The site on this target, a VapC45 PIN-like domain-containing protein from Actinomycetes, posed a problem of mixed chemistry. Arginines and acidic side chains lay across its helices, strands and loops, with a few nonpolar residues among them. Covering such a surface costs the charged groups their water, so a binder has to offer them partners while fitting closely against the nonpolar parts.

Target sequence: MRLLLDEDVPMQFVEPIRRLLPGHDVSHVVDLGWKSKKDVHLLRDARQRGFDAILTNDSSQLSSPDECRAIRDSGLHHIRYRQSTKRGLDGLAYALAGVVAAIRPIVEELALEPEQRLVLVREIAVSTRHEVTNPRTDPPAYWPRAQQKRRPRSNK

Starting nanobody, numbered sequentially along the chain: QVQLVESGGGLVQAGGSLRLSCAASGFTSTNYAVHWYRQAPGKEREWVAAIFSKGGSTHYADSVKGRFTISRDNAKNTVYLQMNSLKPEDTAVYYCNVRVKQGDEPVRSYWGQGTQVTVSA

In silico complex, binder last:
């Protein structure tokens, strides 16, 4: 499948996505010299070049009836990822993590799908993902007790 | 292992016809798609047509609609591209691309070596 990354997708996403999609083609609008193409022209040119799908950031793109019609009329599979509420590098990291986790199954599903699909990649749900402990005063449960002192302390 | 052989290219005068074949072997899946691409010297590779096993759907680039027809023969495991009303602009090396999903394995993509089509004025 040939996947086009839209201008609002950070360039930092290209290589991770490409590495997850061996046997598929991944291109970014900037690398094609298509920076600043208007949406209608971009979608038409992508279809003519044989792109199957476009990946975009989920800003307010689908709030316009004209944009929705342009997407529908293009025939491209349209994959958008949820913009993170976090700012800066944290926002970039959460968005990338969401896309990286989902993109291979999505592309595998779409590669043989003849009918146009719209896909929303939701932000990764964040739970407690790491634990910080102190090896001297607050070691984790897996810390071996057998490596600690065997003798009681004699003074206080 | 999948093997693809394109054939049917050649030299033809404008207004003429050719039928390209993409013979595939080494897979038995009923879940696949075949695309034709073409590339002229010094130009970017361009998508031409596709046929999907799902629904028997066919799709064409605007530049070839009404002139080209993609079809398949499941008994021969071969996909055809019938090219009518050929124009000099259709001159290119034509490549078939097969995408196949077998069971729950990842989709695999295979390319043929290409067949030359030359359309003279």
């Amino acid at each position: 499948m040939r996947l086009l990354l839209d201008e609002d997708v950070p360039m930092q996403f290209v290589e991770p996505i490409r590495r997850l999609l061996p046997g598929h083609d991944v291109s970014h609008v900037v690398d094609l010299g298509w920076k600043s193409k208007k949406d209608v022209h971009l979608l038409r040119d992508a279809r003519q070049r044989g792109f199957d799908a476009i990946l975009t950031n989920d800003s307010s793109q689908l709030s316009s009836p004209d944009e929705c019609r342009a997407i529908r009329d293009s025939g491209l599979h349209h994959i958008r990822y949820r913009q993170s509420t976090k700012r800066g590098l944290d926002g970039l990291a959460y968005a990338l993590a969401g896309v990286v986790a989902a993109i291979r199954p999505i592309v595998e599903e779409l590669a043989l799908e003849p009918e146009q699909r719209l896909v929303l990649v939701r932000e990764i749900a964040v739970s407690t993902r790491h634990e910080v402990t102190n090896p001297r005063t607050d070691p984790p449960a897996y810390w071996p007790r057998a490596q600690q002192k065997r003798r009681p302390r004699s003074n206080k | 292992q999948v093997q693809l052989v394109e054939s049917g290219g050649g030299l033809v005068q404008a207004g003429g016809s050719l039928r390209l074949s993409c013979a595939a072997s080494g897979f038995t899946s009923t879940n696949y798609a075949v695309h034709w691409y073409r590339q002229a010297p010094g130009k970017e590779r361009e998508w031409v047509a596709a046929i999907f096993s799902k629904g028997g759907s066919t799709h064409y680039a605007d530049s070839v609609k009404g002139r080209f027809t993609i079809s398949r023969d499941n008994a021969k495991n071969t996909v055809y591209l019938q090219m009518n009303s050929l124009k000099p602009e259709d001159t290119a090396v034509y490549y078939c691309n097969v995408r196949v999903k077998q069971g729950d394995e990842p989709v695999r993509s295979y390319w043929g070596q290409g067949t030359q089509v030359t359309v003279s004025a």

All structures and changes in binding here were computed from predicted interfaces, and none was measured. Each candidate carried swaps in the nanobody and was compared with the parent, the best design up to that point. Because swaps came in groups, their individual effects could only be inferred.

At the start, the nanobody's framework residues Y37, E44 and W47 rested against the target's R2, R49 and R47/G50, respectively. CDR2 covered the target's L112, E113 and P114, while CDR3 reached its D52, E108 and A111.

The first candidate combined A33Y in CDR1 with S57N in CDR2 and ranked far lower than the parent. A33 had only grazed the target's L112, and S57 had rested on its P114. The variant could not be placed with confidence, so its contacts were unknown, though a tyrosine may have needed more room than the alanine's position offered.

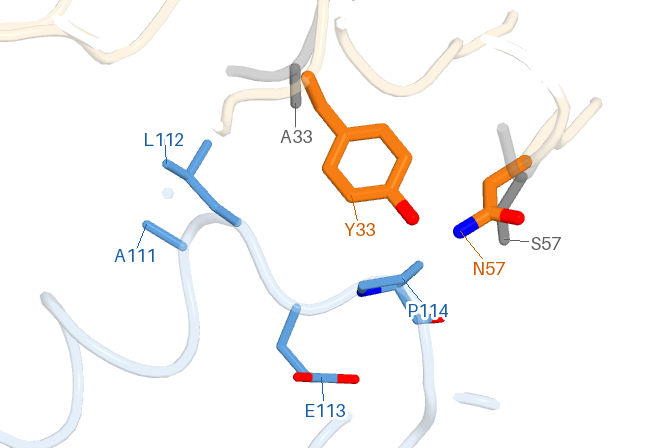
A33Y and S57N laid onto the parent's pose near the target's L112 and P114, with old side chains gray, new ones orange and target residues blue. Dashes in these pictures mark polar contacts in a single prediction; the text counts only contacts that most of the models share.

F52W, S57N and H59D, all in CDR2, gave a candidate expected to be a weaker binder. F52 had lain across the target's L112, E113 and P114, with S57 also on P114 and H59 just reaching R47 and P114. No reliable pose emerged. A larger ring and altered neighbors may have disturbed the fit around the proline.

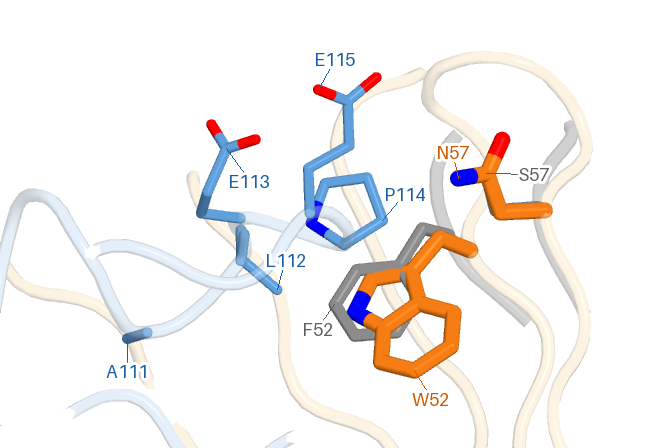
F52W and S57N beside the target's L112, E113 and P114.

With R99S and V107W in CDR3, the ranking fell a long way. R99 had formed a salt bridge with the target's D52, and V107 had packed on its E108 and A111, with a backbone hydrogen bond to E108. The new pose was uncertain, but serine could not supply that salt bridge, and tryptophan was much bulkier than valine.

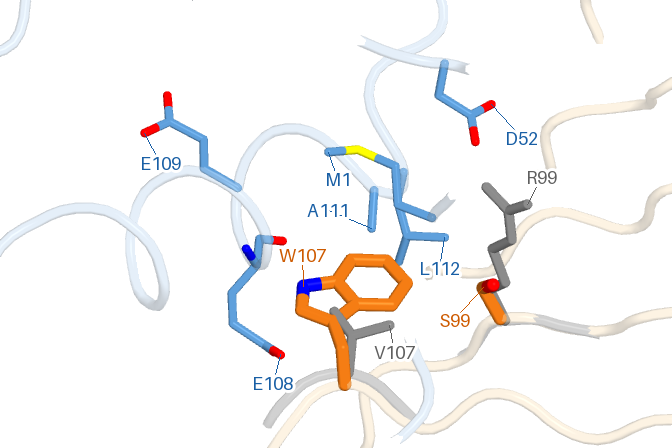
V107W and R99S laid onto the parent's pose near the target's D52, E108 and A111.

Y32I in CDR1 together with R99K ranked lower. Isoleucine skimmed the target's L112 much as the tyrosine had. Lysine kept the positive charge at 99 but lost the salt bridge to the target's D52, only brushing M1 and L112. The nanobody's K101 gained packing on L112, which apparently did not make up the loss.

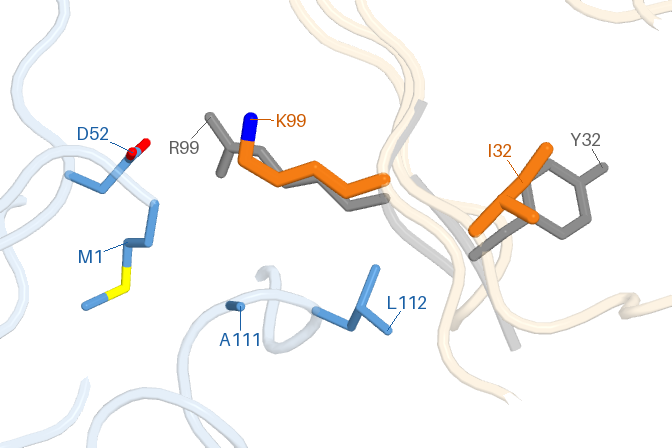
R99K and Y32I near the target's M1, D52 and L112.

A candidate carrying A33Y, K101S and P106A was expected to be a much weaker binder. All three original residues had been marginal contacts, A33 and K101 with the target's L112, and P106 with its R104 and E108. Those contacts did not explain the result, and there was no dependable new pose. Crowding at 33 or a loosened CDR3 without its proline were both possible.

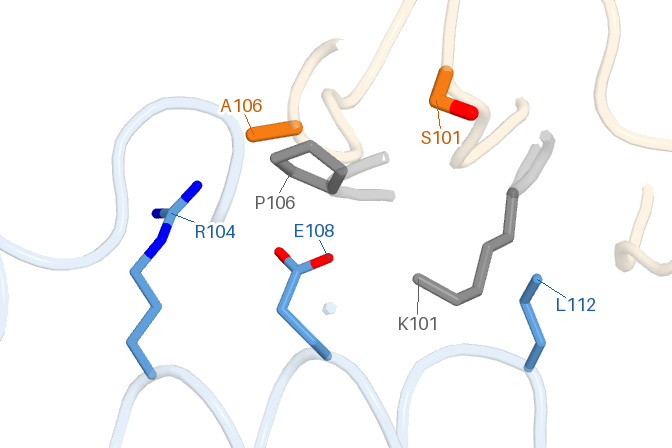
P106A and K101S laid onto the parent's pose near the target's R104, E108 and L112.

The combination of F52Y, N97K and R99Y ranked higher and became the parent. Y52 kept the phenylalanine's packing on the target's L112, E113 and P114. N97 had made no steady contact, whereas K97 formed a salt bridge with the target's D25. Y99 gave up the bridge to the target's D52, but packed on M1 and hydrogen-bonded to its backbone. The nanobody's S109 also gained a hydrogen bond to the backbone of the target's G23. CDR3 had thus traded one salt bridge for another and added contacts, a plausible source of the gain.

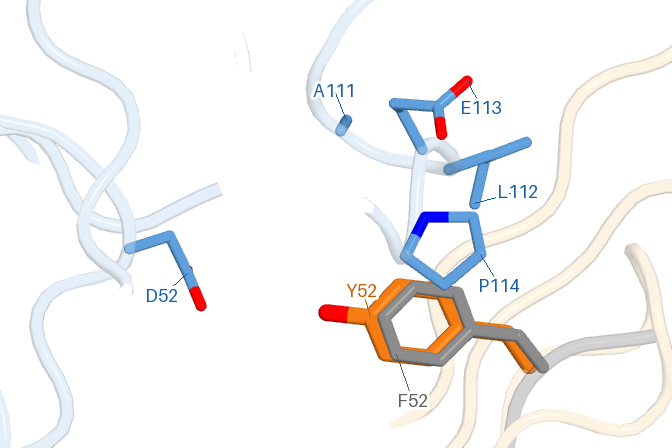
F52Y beside the target's L112, E113 and P114.

Y52N with K54Q ranked far below this new parent. The swaps removed the ring that covered the target's L112 to P114 and the lysine that paired with its E113. Glutamine would have avoided the like-charge approach between K54 and the target's R117, but the loop probably lost more than it gained. The model found no convincing placement.

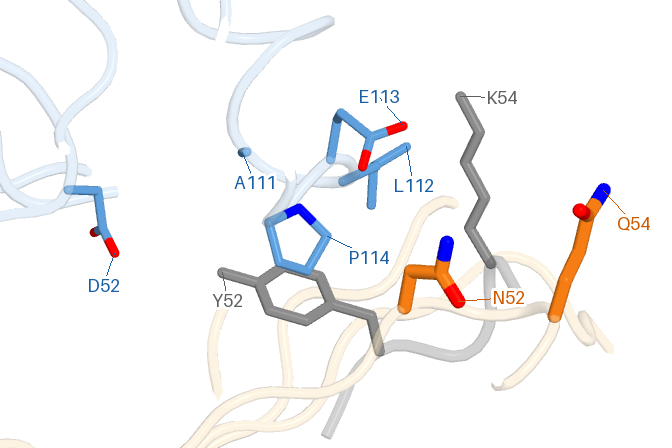
Y52N and K54Q near the target's L112, E113 and P114.

Much weaker binding was expected from N31G, Y32R and K101R. In the parent, N31 and K101 had packed on the target's L112, and Y32 had lightly touched it. The variant's position was unresolved. Removing one side chain and putting two arginines near a leucine may have made a poor cover for that nonpolar spot.

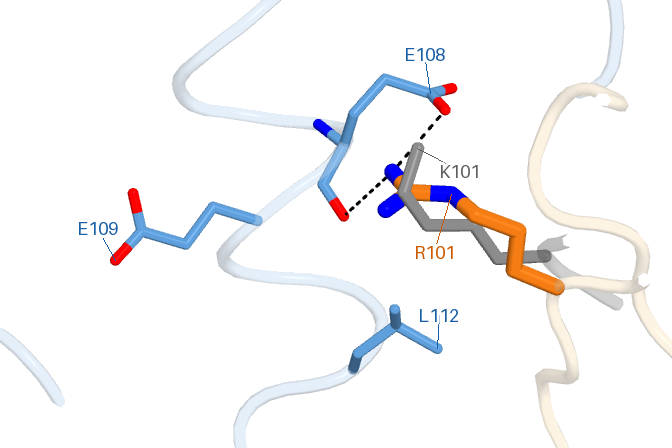
K101R near the target's E108, E109 and L112.

Pairing Y52W with Y99T sent the ranking sharply down. W52 still packed on the target's L112 and P114 but no longer on E113. T99 touched L112 and lost both the packing and the hydrogen bond at the target's M1. The nanobody's K54 was no longer close to the target's R117, yet any relief of that repulsion seemed small beside the lost tyrosine contacts.

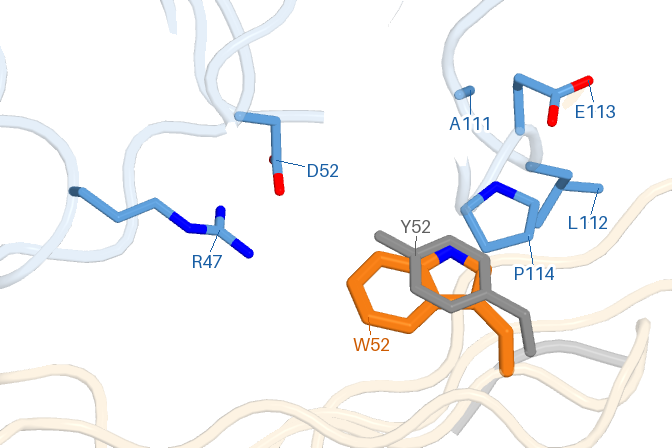
Y52W beside the target's L112, E113 and P114.

Y32L, Y52I and E105W together ranked far lower. Y32 and E105 had been at the fringe, near the target's L112 and E108 respectively, while Y52 had made broad contact with L112 to P114. No trustworthy complex was predicted. Isoleucine is hydrophobic, but its branched shape may have been a poor substitute for a flat ring against proline.

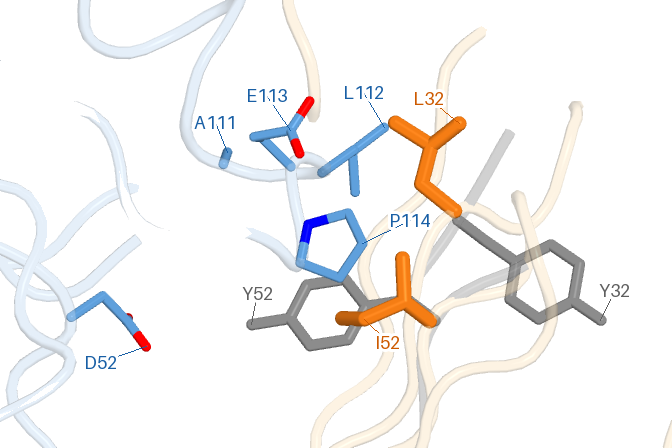
Y52I and Y32L laid onto the parent's pose near the target's L112, E113 and P114.

The candidate with A33P, K101W and V107L was expected to bind far more weakly. A33 had lain at the edge of the target's A111 and L112, K101 on L112, and V107 on H24 and E108. With the new arrangement undetermined, the cause stayed open. Proline could have distorted the CDR1 backbone, and leucine lacked valine's branch next to the main chain, which favors an extended conformation.

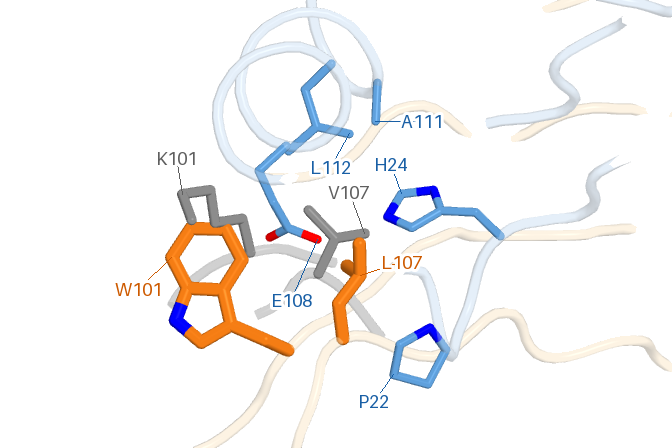
V107L and K101W laid onto the parent's pose near the target's H24, E108 and L112.

K97H, P106Y and V107H in CDR3 produced a large drop in rank. H97 made no steady contact, so the salt bridge with the target's D25 was gone. Y106 stayed as peripheral to the target's R104 and E108 as the proline had been. H107 kept the backbone hydrogen bond to E108, added a bond to that residue's backbone and reached L112, but left H24. The extra hydrogen bond apparently could not offset the losses.

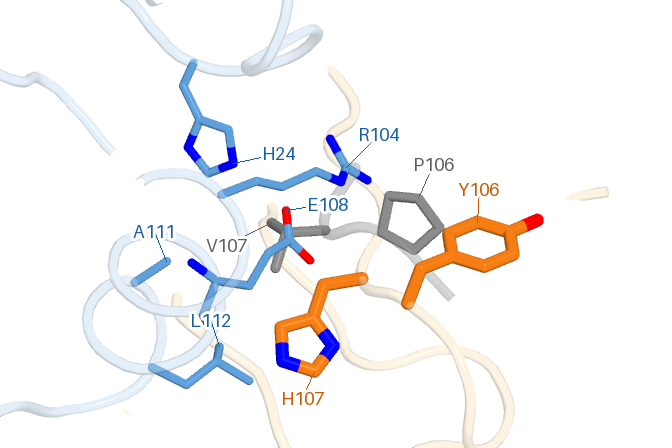
V107H and P106Y near the target's H24, R104, E108 and L112.

K97R, Y99M and P106Y also ranked much lower, and the model could not settle on a pose. Arginine preserved the charge that had faced the target's D25, though with a different reach and shape. Methionine lacked the ring and hydroxyl that Y99 had offered the target's M1. Replacement of the lightly contacting P106, shared with the previous candidate, may also have altered the loop.

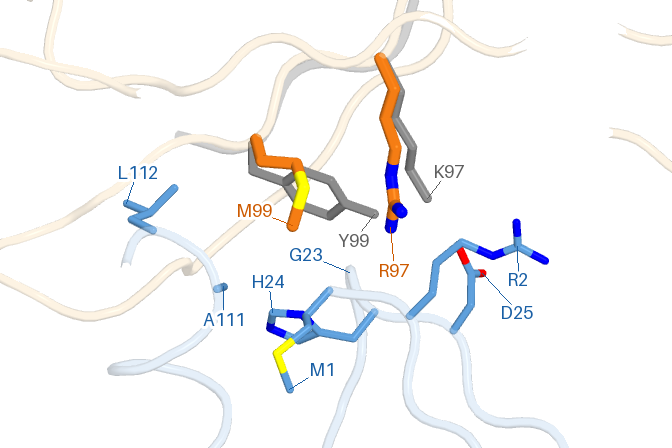
Y99M and K97R laid onto the parent's pose near the target's M1 and D25.

With Y52R and K54S, the nanobody was expected to be a far weaker binder. Positive charge moved from 54, where it had paired with the target's E113, to 52, where a ring had covered L112 to P114. The predicted placement was unreliable, but the result suggested that a cation near E113 could not stand in for the ring and lysine together.

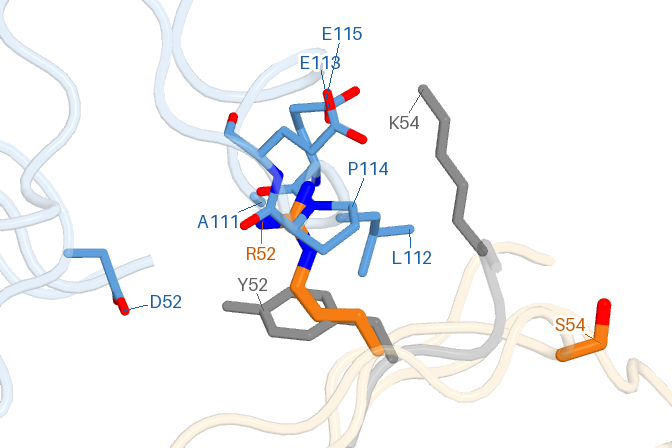
Y52R and K54S near the target's L112, E113 and P114.

H35Y in CDR1, Y52D and S109G made a candidate that ranked well below the parent, by a large margin. H35 had just reached the target's D52, and S109 had packed on its G23 and hydrogen-bonded to that backbone. There was no firm pose to inspect. Glycine removed the serine's side chain, and an aspartate replacing the nanobody's Y52 would have brought negative charge toward the target's E113.

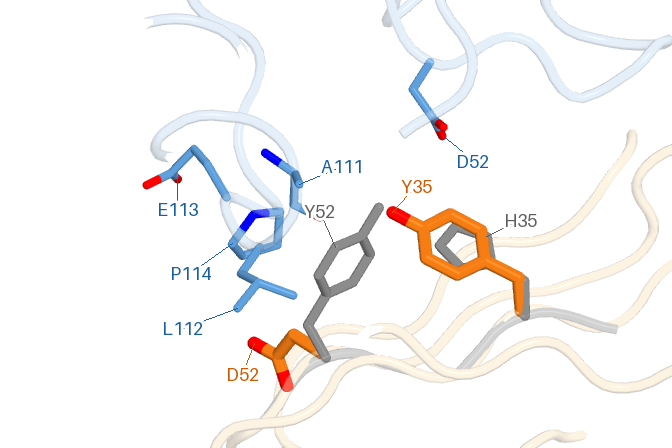
Y52D and H35Y laid onto the parent's pose near the target's D52, L112 and E113.

N31S with V107I was expected to be a stronger binder, and both swaps were carried forward. S31 touched the target's L112 more lightly than the asparagine had. I107 kept the packing on the target's H24 and E108 and the backbone hydrogen bond to E108, and it extended to L112. Isoleucine adds one carbon while retaining valine's branching, which may explain why it fitted when the candidates with tryptophan, leucine or histidine here had ranked lower.

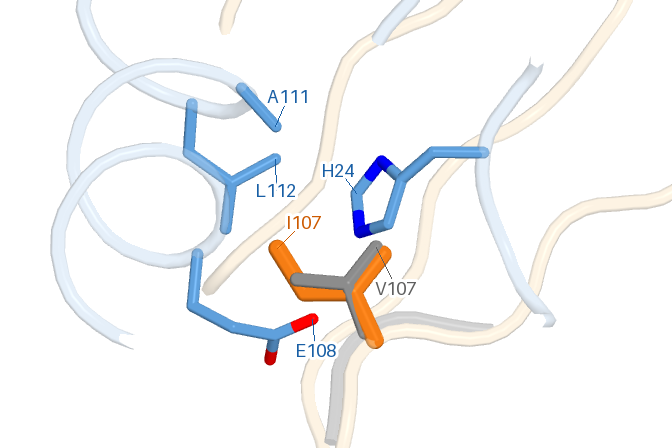
V107I beside the target's H24, E108 and L112.

H35Y and Y99W together ranked far lower and could not be confidently positioned. Tyrosine enlarged a residue that had only skirted the target's D52. Tryptophan kept an aromatic ring at 99 but lacked the hydroxyl and shape of the tyrosine that had engaged the target's M1. Either swap could have crowded the interface.

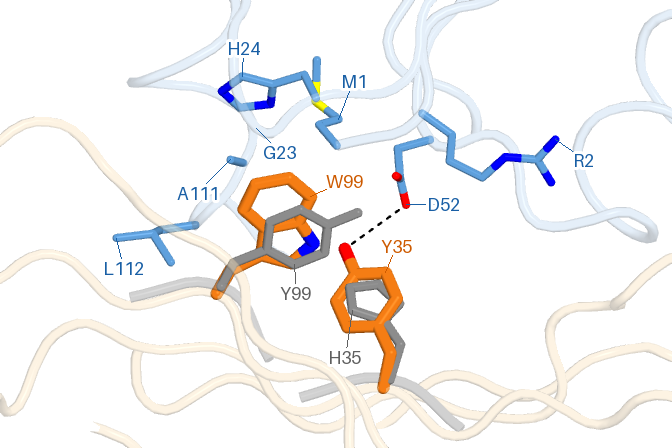
Y99W and H35Y near the target's M1 and D52.

T30D and A33V in CDR1 ranked higher, and this candidate became the parent. Neither threonine nor aspartate at 30 made a steady target contact, so contacts said nothing about that swap. V33 packed on the target's L112, where alanine had only grazed A111 and L112. A modest nonpolar enlargement seemed to fill a gap that tyrosine and proline may not have suited.

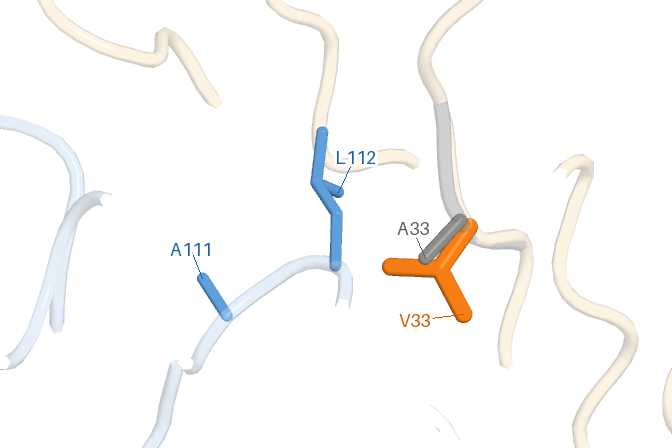
A33V beside the target's A111 and L112.

That design was the best overall, carrying T30D, N31S, A33V, F52Y, N97K, R99Y and V107I. It ranked far higher than the starting nanobody, although its predicted interface was only moderately confident.

Final sequence: QVQLVESGGGLVQAGGSLRLSCAASGFTSDSYVVHWYRQAPGKEREWVAAIYSKGGSTHYADSVKGRFTISRDNAKNTVYLQMNSLKPEDTAVYYCKVYVKQGDEPIRSYWGQGTQVTVSA

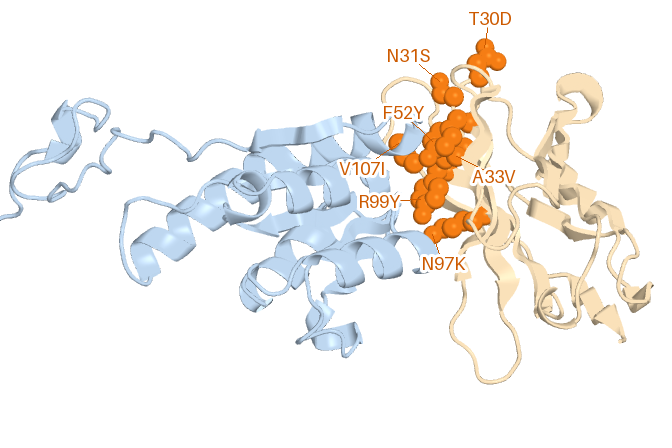
The whole final complex, with the target pale blue, the nanobody pale orange and the side chains that differ from the start as orange spheres.

For this target, the predictions favored close, moderately sized packing around its L112. In the nanobody, that meant valine at 33, isoleucine at 107 and a six-membered aromatic ring at 52 lying across the target's L112 to P114, with S57 also resting on P114. I107 additionally held the target's H24 and E108.

Around this patch, the predictions favored lysines facing the target's acids: K54 with E113, K97 with D25 and, in the final model, K101 with E108. Tyrosine suited 99, where it packed on the target's M1 and finally hydrogen-bonded to D25, and S109 bonded to the backbone of the target's G23. The framework, never varied, contributed Y37 on the target's R2, a salt bridge from E44 to R49, and W47 on G50 with a backbone hydrogen bond to Q48.

The changes to avoid, with the caution that none was tested alone, were large rings at 33, 35 or 107, tryptophan or nonaromatic residues at 52, and replacements for K54, K97 or Y99. Small extensions that preserved existing contacts and new partners for exposed acids fared best in the predictions.